# Reading a nanobody interface, variant by variant

The starting design is a nanobody that sits against the helices of a globin domain-containing protein from Actinomadura.

Target sequence: MMLVDPQKLKDNFALVAVNGVDVAEYFYADLFAREPQLRSLFPAGMSKQHEVLLGALSEIVSTVDDQDELVPFLRDLGRRHHDFGVLDEHYAPVGASLIATLAYFTGPGWTEDLERDWRAAYGLVAKVMSDAATELVS

Starting nanobody: EVQLVESGGGLVQPGRSLTLSCAASGFTVRTAGTGWYRQAPGKQRELVAAIFRGVTGYADSVKGRFTISRDNAKNSIYLQMNSLRPEDTALYYCARKINKRGELVTVWGQGTQVTVSS

Co-folded model of the target and the binder:
């Protein structure tokens, strides 16, 4: 199922990503404030995770309107997160942190419509990832 | 040292096209986010186009008319500007943000002037 306005998401992400690794730093700081217990899944040095996060987000956004490319990528990502120790209950705070991060770096240009579109995109992403992880158990 | 050098500006009539170039050194355009900004007289700089890895994005004011692209072999970023309007008149900069001592700092080029007038 395709999103209503994939180009709006691509535009916002690209404009936010000009801020570089600060985006990833903000995201993880916000996430760990919401879910302190997640910190233990990550190493002390986060520079690799910052690059990996930005790369994964870039891949998701660049293929958000191409399910044939996006879905296999998300399923693999979901399985790796399950192996990493991520539980279904972690997807909601991860989504909240991502939305907060996008809003922070977007600033005054952040709108209710843009937030709604990002929440819808994240909902799809989270469902595909968690479904793939559930298949490992079933 | 991070450096960005813009070129390609000029005086053009409305409806015409220009291509701006940004030659980068001190970093790799393939993996770093880079943006085109513009500053009209009396206004603040605004981000109009950006590229990060495989994703490009545009401000509403230029969407559909401007295209950002990248040449990894030349370590350069381009802005193709079509259907130019008088309100596109501005000093155009390419820029990249870096973390310096825990603070976000923008590295700017010198700028290239685009003037759209009859």
């Amino acid at each position: 199922m395709m999103l209503v306005d994939p180009q709006k998401l691509k535009d916002n992400f690209a404009l936010v990503a000009v801020n570089g690794v600060d985006v990833a730093e903000y995201f993880y700081a916000d996430l760990f404030a919401r879910e302190p217990q997640l910190r233990s899944l990550f190493p002390a040095g986060m520079s690799k995770q910052h690059e990996v996060l930005l790369g994964a987000l870039s891949e998701i956004v660049s293929t958000v309107d191409d399910q044939d490319e996006l879905v296999p990528f998300l399923r693999d990502l979901g399985r790796r997160h399950h192996d990493f120790g991520v539980l279904d209950e972690h997807y909601a705070p991860v989504g909240a942190s991502l939305i907060a991060t996008l809003a922070y770096f977007t600033g005054p240009g952040w709108t209710e419509d843009l937030e709604r579109d990002w929440r819808a995109a994240y909902g799809l992403v989270a469902k595909v990832m968690s479904d793939a992880a559930t298949e490992l158990v079933s | 040292e991070v450096q960005l050098v813009e070129s390609g500006g000029g005086l053009v009539q409305p409806g015409r096209s220009l291509t701006l170039s940004c030659a980068a050194s001190g970093f790799t355009v393939r993996t770093a986010g880079t943006g085109w900004y513009r500053q009209a007289p009396g206004k603040q700089r605004e981000l109009v186009a950006a590229i990060f890895r495989g994703v490009t994005g545009y401000a509403d004011s230029v969407k559909g008319r401007f295209t950002i692209s990248r040449d990894n072999a030349k370590n350069s970023i381009y802005l193709q500007m079509n259907s130019l309007r008088p309100e596109d008149t501005a000093l155009y900069y390419c820029a990249r943000k870096i973390n310096k001592r825990g603070e976000l700092v923008t590295v700017w080029g010198q700028g290239t002037q685009v003037t759209v007038s009859s």

Residues are numbered sequentially along each chain, not by an antibody scheme. The binder's CDR2 loop supplies most of the packing, through A50, F52, R53 and V55. Its CDR3 loop meets target N19 and D22, while its framework reaches target D11 and L15. Every structure and every change in binding described here is computed, and none has been checked by experiment.

## 1. Positions 33 and 97

Q: What happens when the binder takes G to L at position 33, in CDR1, and K to Y at position 97, in CDR3?

A: Predicted affinity falls sharply. Binder G33 originally grazes target A17 and V18, and binder K97 hydrogen-bonds to target N19. The variant cannot be placed reliably, so crowding and a lost hydrogen bond are only possible explanations.

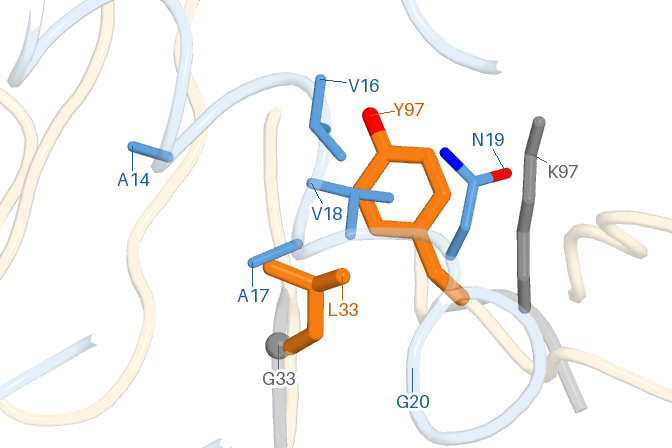
K to Y at position 97 and G to L at position 33, overlaid on the earlier pose near target A17, V18 and N19, with old side chains gray, new ones orange and target residues blue. These views use one predicted model apiece and draw its polar contacts as dashes; only those that persist from model to model count as bonds in the text.

## 2. Position 57

Q: How does G to L at position 57, in CDR2, fare?

A: It brings a large predicted loss. The glycine lies lightly against target K10, D11, A14 and L15, and with leucine no dependable binding arrangement emerges. The loop probably passes too close to the helix to fit this side chain.

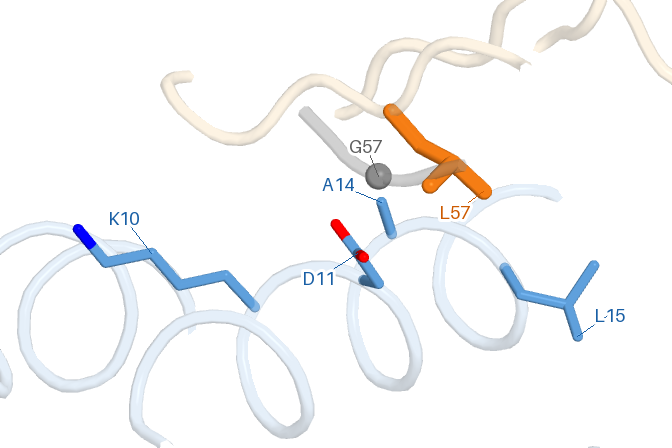
G to L at position 57, beside target K10, D11, A14 and L15.

## 3. Positions 57 and 104

Q: What about G to A at position 57, with L to F at position 104 in CDR3?

A: The pair is predicted to be very damaging. Binder L104 originally rests on target D22, but the variant's placement is uncertain. Even a methyl group may be too much at position 57, although the phenylalanine could also be responsible.

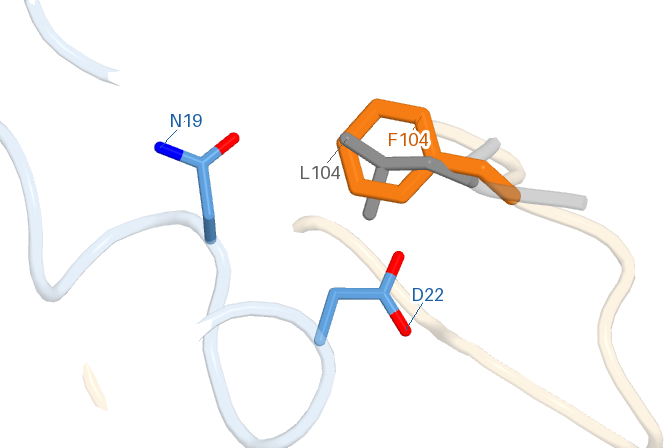
L to F at position 104, overlaid on the earlier pose near target N19 and D22.

## 4. Position 33

Q: What does G to R at position 33 do alone?

A: Predicted affinity decreases steeply, and no trustworthy complex is modelled. A long, charged side chain plausibly finds no room where glycine skims target A17 and V18.

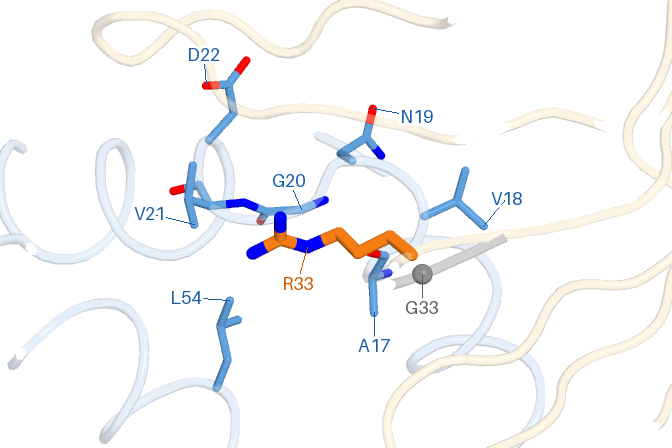
G to R at position 33, overlaid on the earlier pose near target A17, V18, D22 and L54.

## 5. Position 53

Q: How does the binder respond to R to Y at position 53, in CDR2?

A: It is predicted to bind much more weakly. Tyrosine lies against target G55 and S58 just as arginine does, and binder V55 even adds a contact with target A14. These contacts do not explain the loss, though the missing positive charge may matter.

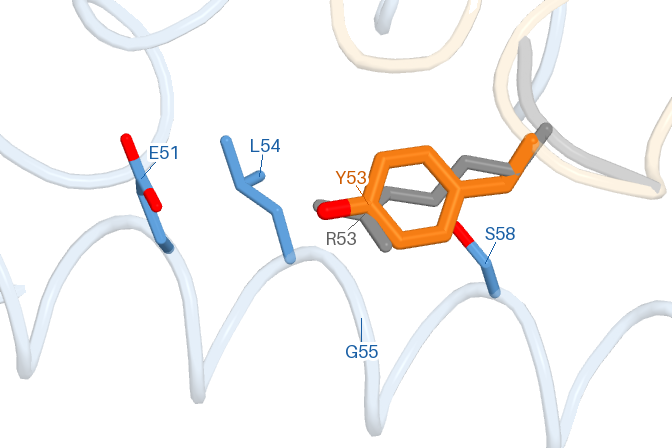
R to Y at position 53, with target E51, L54, G55 and S58.

## 6. Positions 52 and 53

Q: What follows from F to T at position 52 together with R to H at position 53?

A: A large predicted loss follows, with no reliable placement. Binder F52 normally nestles among target F13, A17, L54 and S58. Threonine is probably too small for that mostly nonpolar patch, but the mutations' effects cannot be separated.

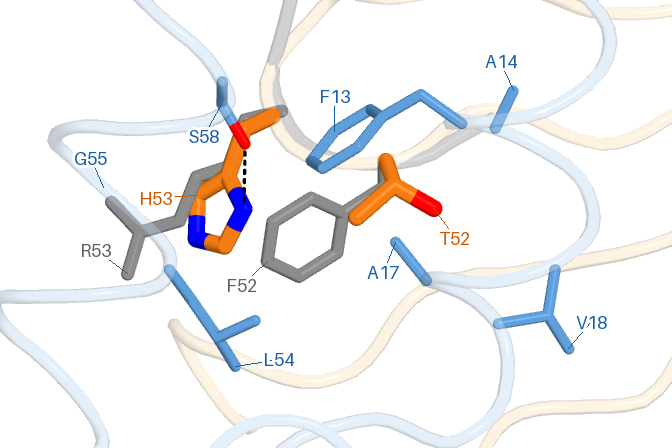
F to T at position 52 and R to H at position 53, near target F13, A17, L54, G55 and S58.

## 7. Positions 34 and 57

Q: Where do T to M at position 34, in CDR1, and G to Y at position 57 lead?

A: Predicted affinity falls a long way. Binder T34 only brushes target V18, and how the variant sits is unclear. The result fits a shortage of space at position 57, without ruling out harm from the methionine.

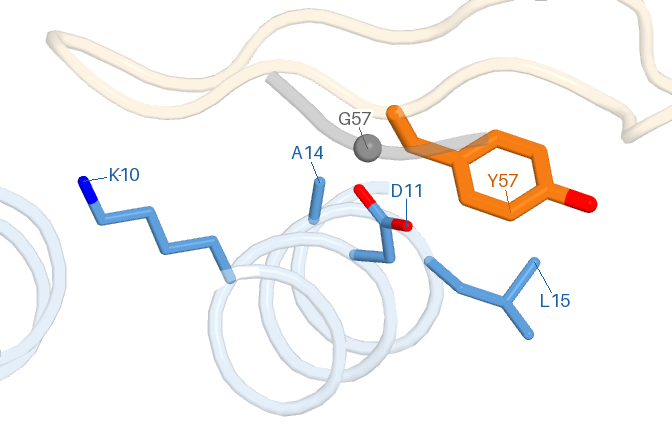
G to Y at position 57, beside target K10, D11, A14 and L15.

## 8. Position 99

Q: What is the effect of N to R at position 99, in CDR3?

A: Predicted affinity rises. Asparagine hydrogen-bonds to target D22, whereas arginine forms salt bridges with both D22 and E25. Its length and positive charge appear to suit these acidic residues, which lie about a helical turn apart. The mutation is carried forward, and this variant replaces the start as the best design so far.

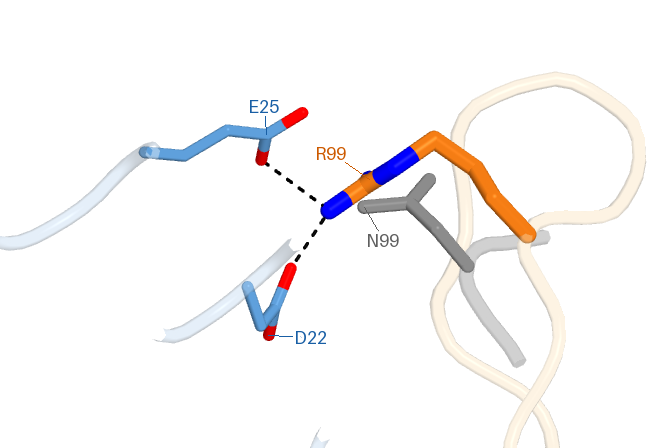
N to R at position 99, with target D22 and E25.

## 9. Positions 35 and 99

Q: How do G to S at position 35, in CDR1, and R to E at position 99 compare with the best design so far?

A: They are predicted to be strongly damaging. Binder G35 grazes target V18, while serine makes no lasting target contact. Glutamate gives up the arginine's salt bridges and puts a negative charge near target E25. Repulsion is a likely cause, though the serine may contribute.

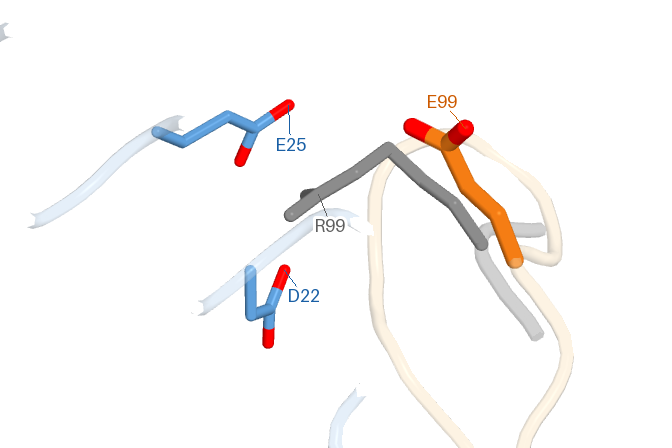
R to E at position 99, with target D22 and E25.

## 10. Position 55

Q: What comes of V to L at position 55, in CDR2?

A: The predicted loss is large. Valine fits against target K10, F13, S58, V61 and S62, and leucine keeps all but S58. Nearby, binder A50 trades target A14 for V18, binder F52 leaves target L54, and binder Y58 loses its backbone hydrogen bond to target D11. The extra carbon seems enough to unsettle the loop.

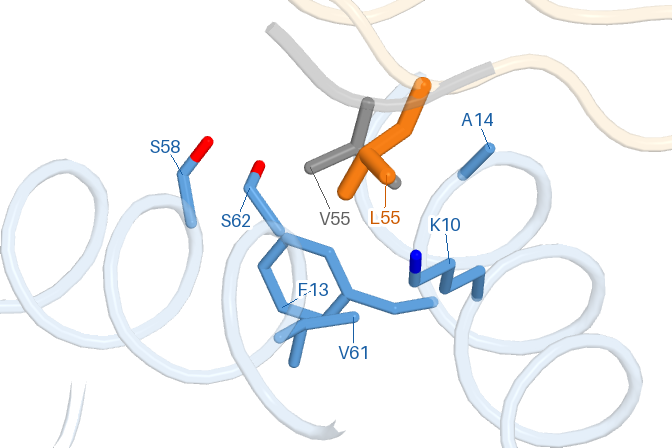
V to L at position 55, among target K10, F13, S58, V61 and S62.

## 11. Positions 59 and 97

Q: What results from A to Y at position 59, in CDR2, plus K to N at position 97?

A: Predicted affinity decreases greatly. Binder position 59 stays in marginal contact with target L15, and asparagine keeps the lysine's hydrogen bond and packing with target N19. The contacts offer no clear explanation.

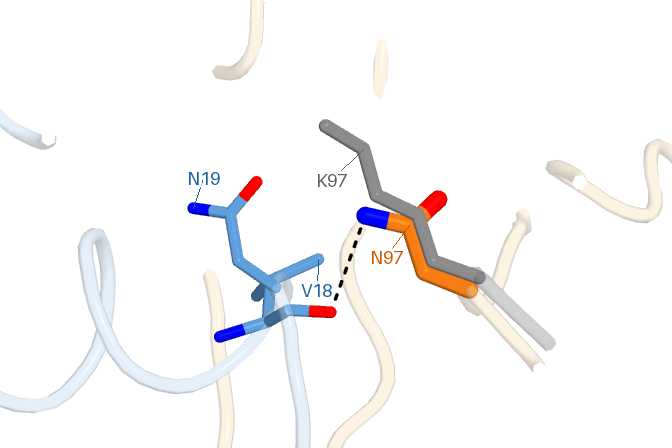
K to N at position 97, beside target V18 and N19.

## 12. Positions 56 and 97

Q: And T to K at position 56, in CDR2, with K to R at position 97?

A: These are predicted to be tolerated, leaving affinity about unchanged. Binder position 56 still just skims target Q7, K10, D11 and A14. Arginine stays against target N19 but exchanges the hydrogen bond for a salt bridge to target D22, and binder L104 picks up target V21. The changes may offset one another, and neither mutation is kept.

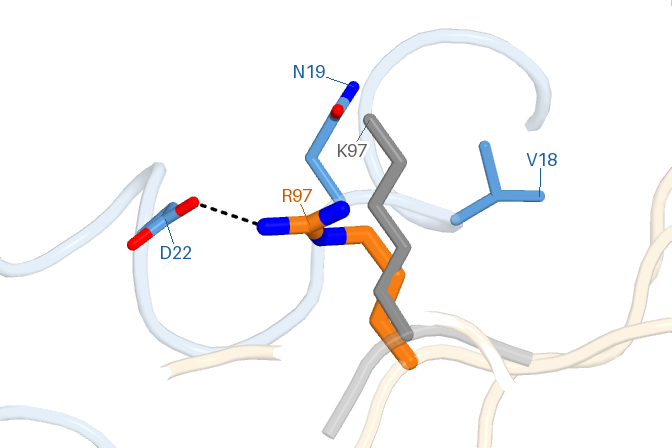
K to R at position 97, with target V18, N19 and D22.

## 13. Positions 50 and 52

Q: How does CDR2 take A to K at position 50 and F to Y at position 52?

A: The variant is predicted to bind far more weakly, and its position on the target is unresolved. Binder A50 normally sits against target A14 and L15, close to the patch under binder F52. Either lysine's bulk and charge or tyrosine's hydroxyl could be hard to bury on this nonpolar surface.

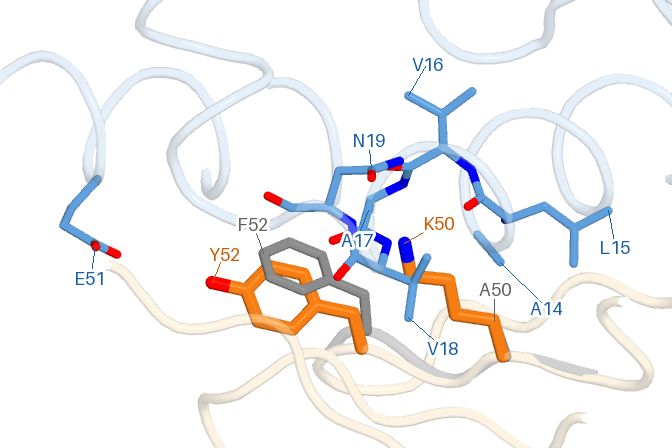
F to Y at position 52 and A to K at position 50, overlaid on the earlier pose near target A14, L15, A17 and V18.

## 14. Positions 34 and 104

Q: What happens with T to I at position 34 and L to R at position 104?

A: There is a predicted gain. Isoleucine, like threonine, only brushes target V18. Arginine preserves the leucine's packing against target D22 and adds salt bridges to D22 and E25. Charge pairing is the likelier explanation, although no variant isolates it. Both mutations join binder R99 in the best design so far.

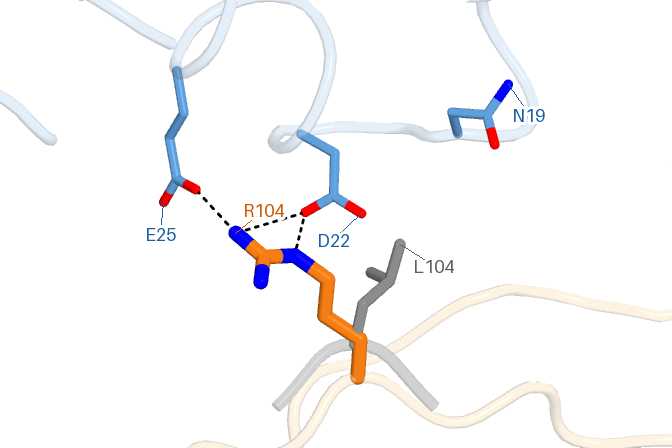
L to R at position 104, with target N19, D22 and E25.

## 15. Position 55

Q: What does V to W at position 55 do?

A: Predicted affinity falls steeply. Tryptophan reaches target A14 but gives up S58. Binder L47, A50 and F52 also lose their contacts with target V18, A14 and L54, respectively. As with leucine, a larger side chain appears to pry its neighbors away.

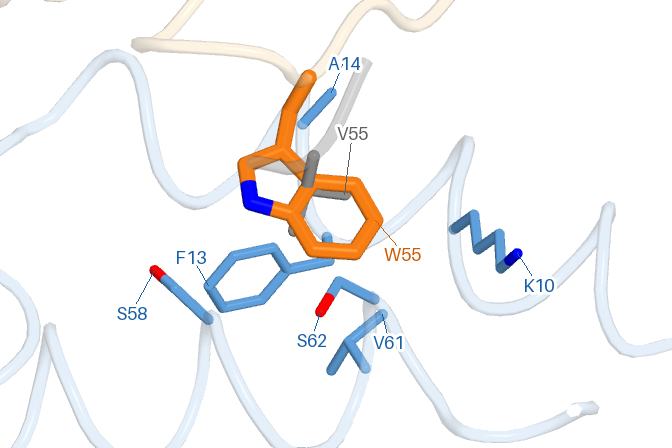
V to W at position 55, among target K10, F13, A14, S58, V61 and S62.

## 16. Position 52

Q: How does F to D at position 52 fare?

A: It is predicted to be highly damaging. Aspartate keeps contact with target A17 but loses F13, L54 and S58. A short, charged side chain presumably cannot replace the ring's broad hydrophobic surface.

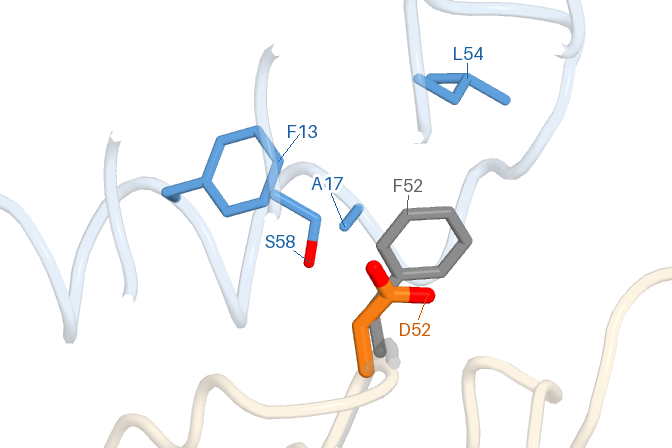
F to D at position 52, with target F13, A17, L54 and S58.

## The resulting design

The overall best is variant 14, which carries T to I at position 34, N to R at position 99 and L to R at position 104. It is predicted to bind much more tightly than the start, and its interface is modelled with confidence.

Final nanobody: EVQLVESGGGLVQPGRSLTLSCAASGFTVRTAGIGWYRQAPGKQRELVAAIFRGVTGYADSVKGRFTISRDNAKNSIYLQMNSLRPEDTALYYCARKIRKRGERVTVWGQGTQVTVSS

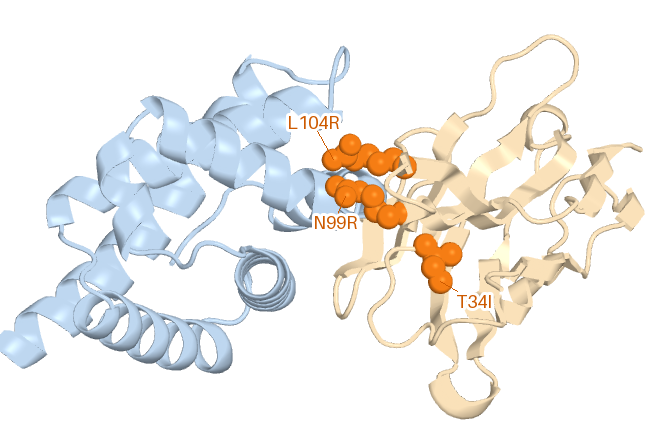
The whole final complex, with the target pale blue, the binder pale orange and side chains that differ from the start as orange spheres.

## What this target wants

The predictions favor a close-fitting CDR2: a small A50 against target A14 and L15, an aromatic F52 on the patch around target F13 and L54, and a compact V55 beside target V61. They prefer arginine to tyrosine at binder position 53, which in the final model forms a salt bridge with target E51. Binder L47 adds nonpolar packing, while binder Y58 and K63 hold target D11.

In CDR3, they favor long, positive side chains at positions 99 and 104, facing target D22 and E25. Lysine, or possibly arginine, suits binder position 97 beside target N19.

They argue against enlarging binder V55, replacing the glycines at positions 33 and 57, or putting an acidic residue at position 52 or, probably, 99. Overall, the predictions favor preserving the snug fit against the helices and presenting positive charge to the acidic patch alongside.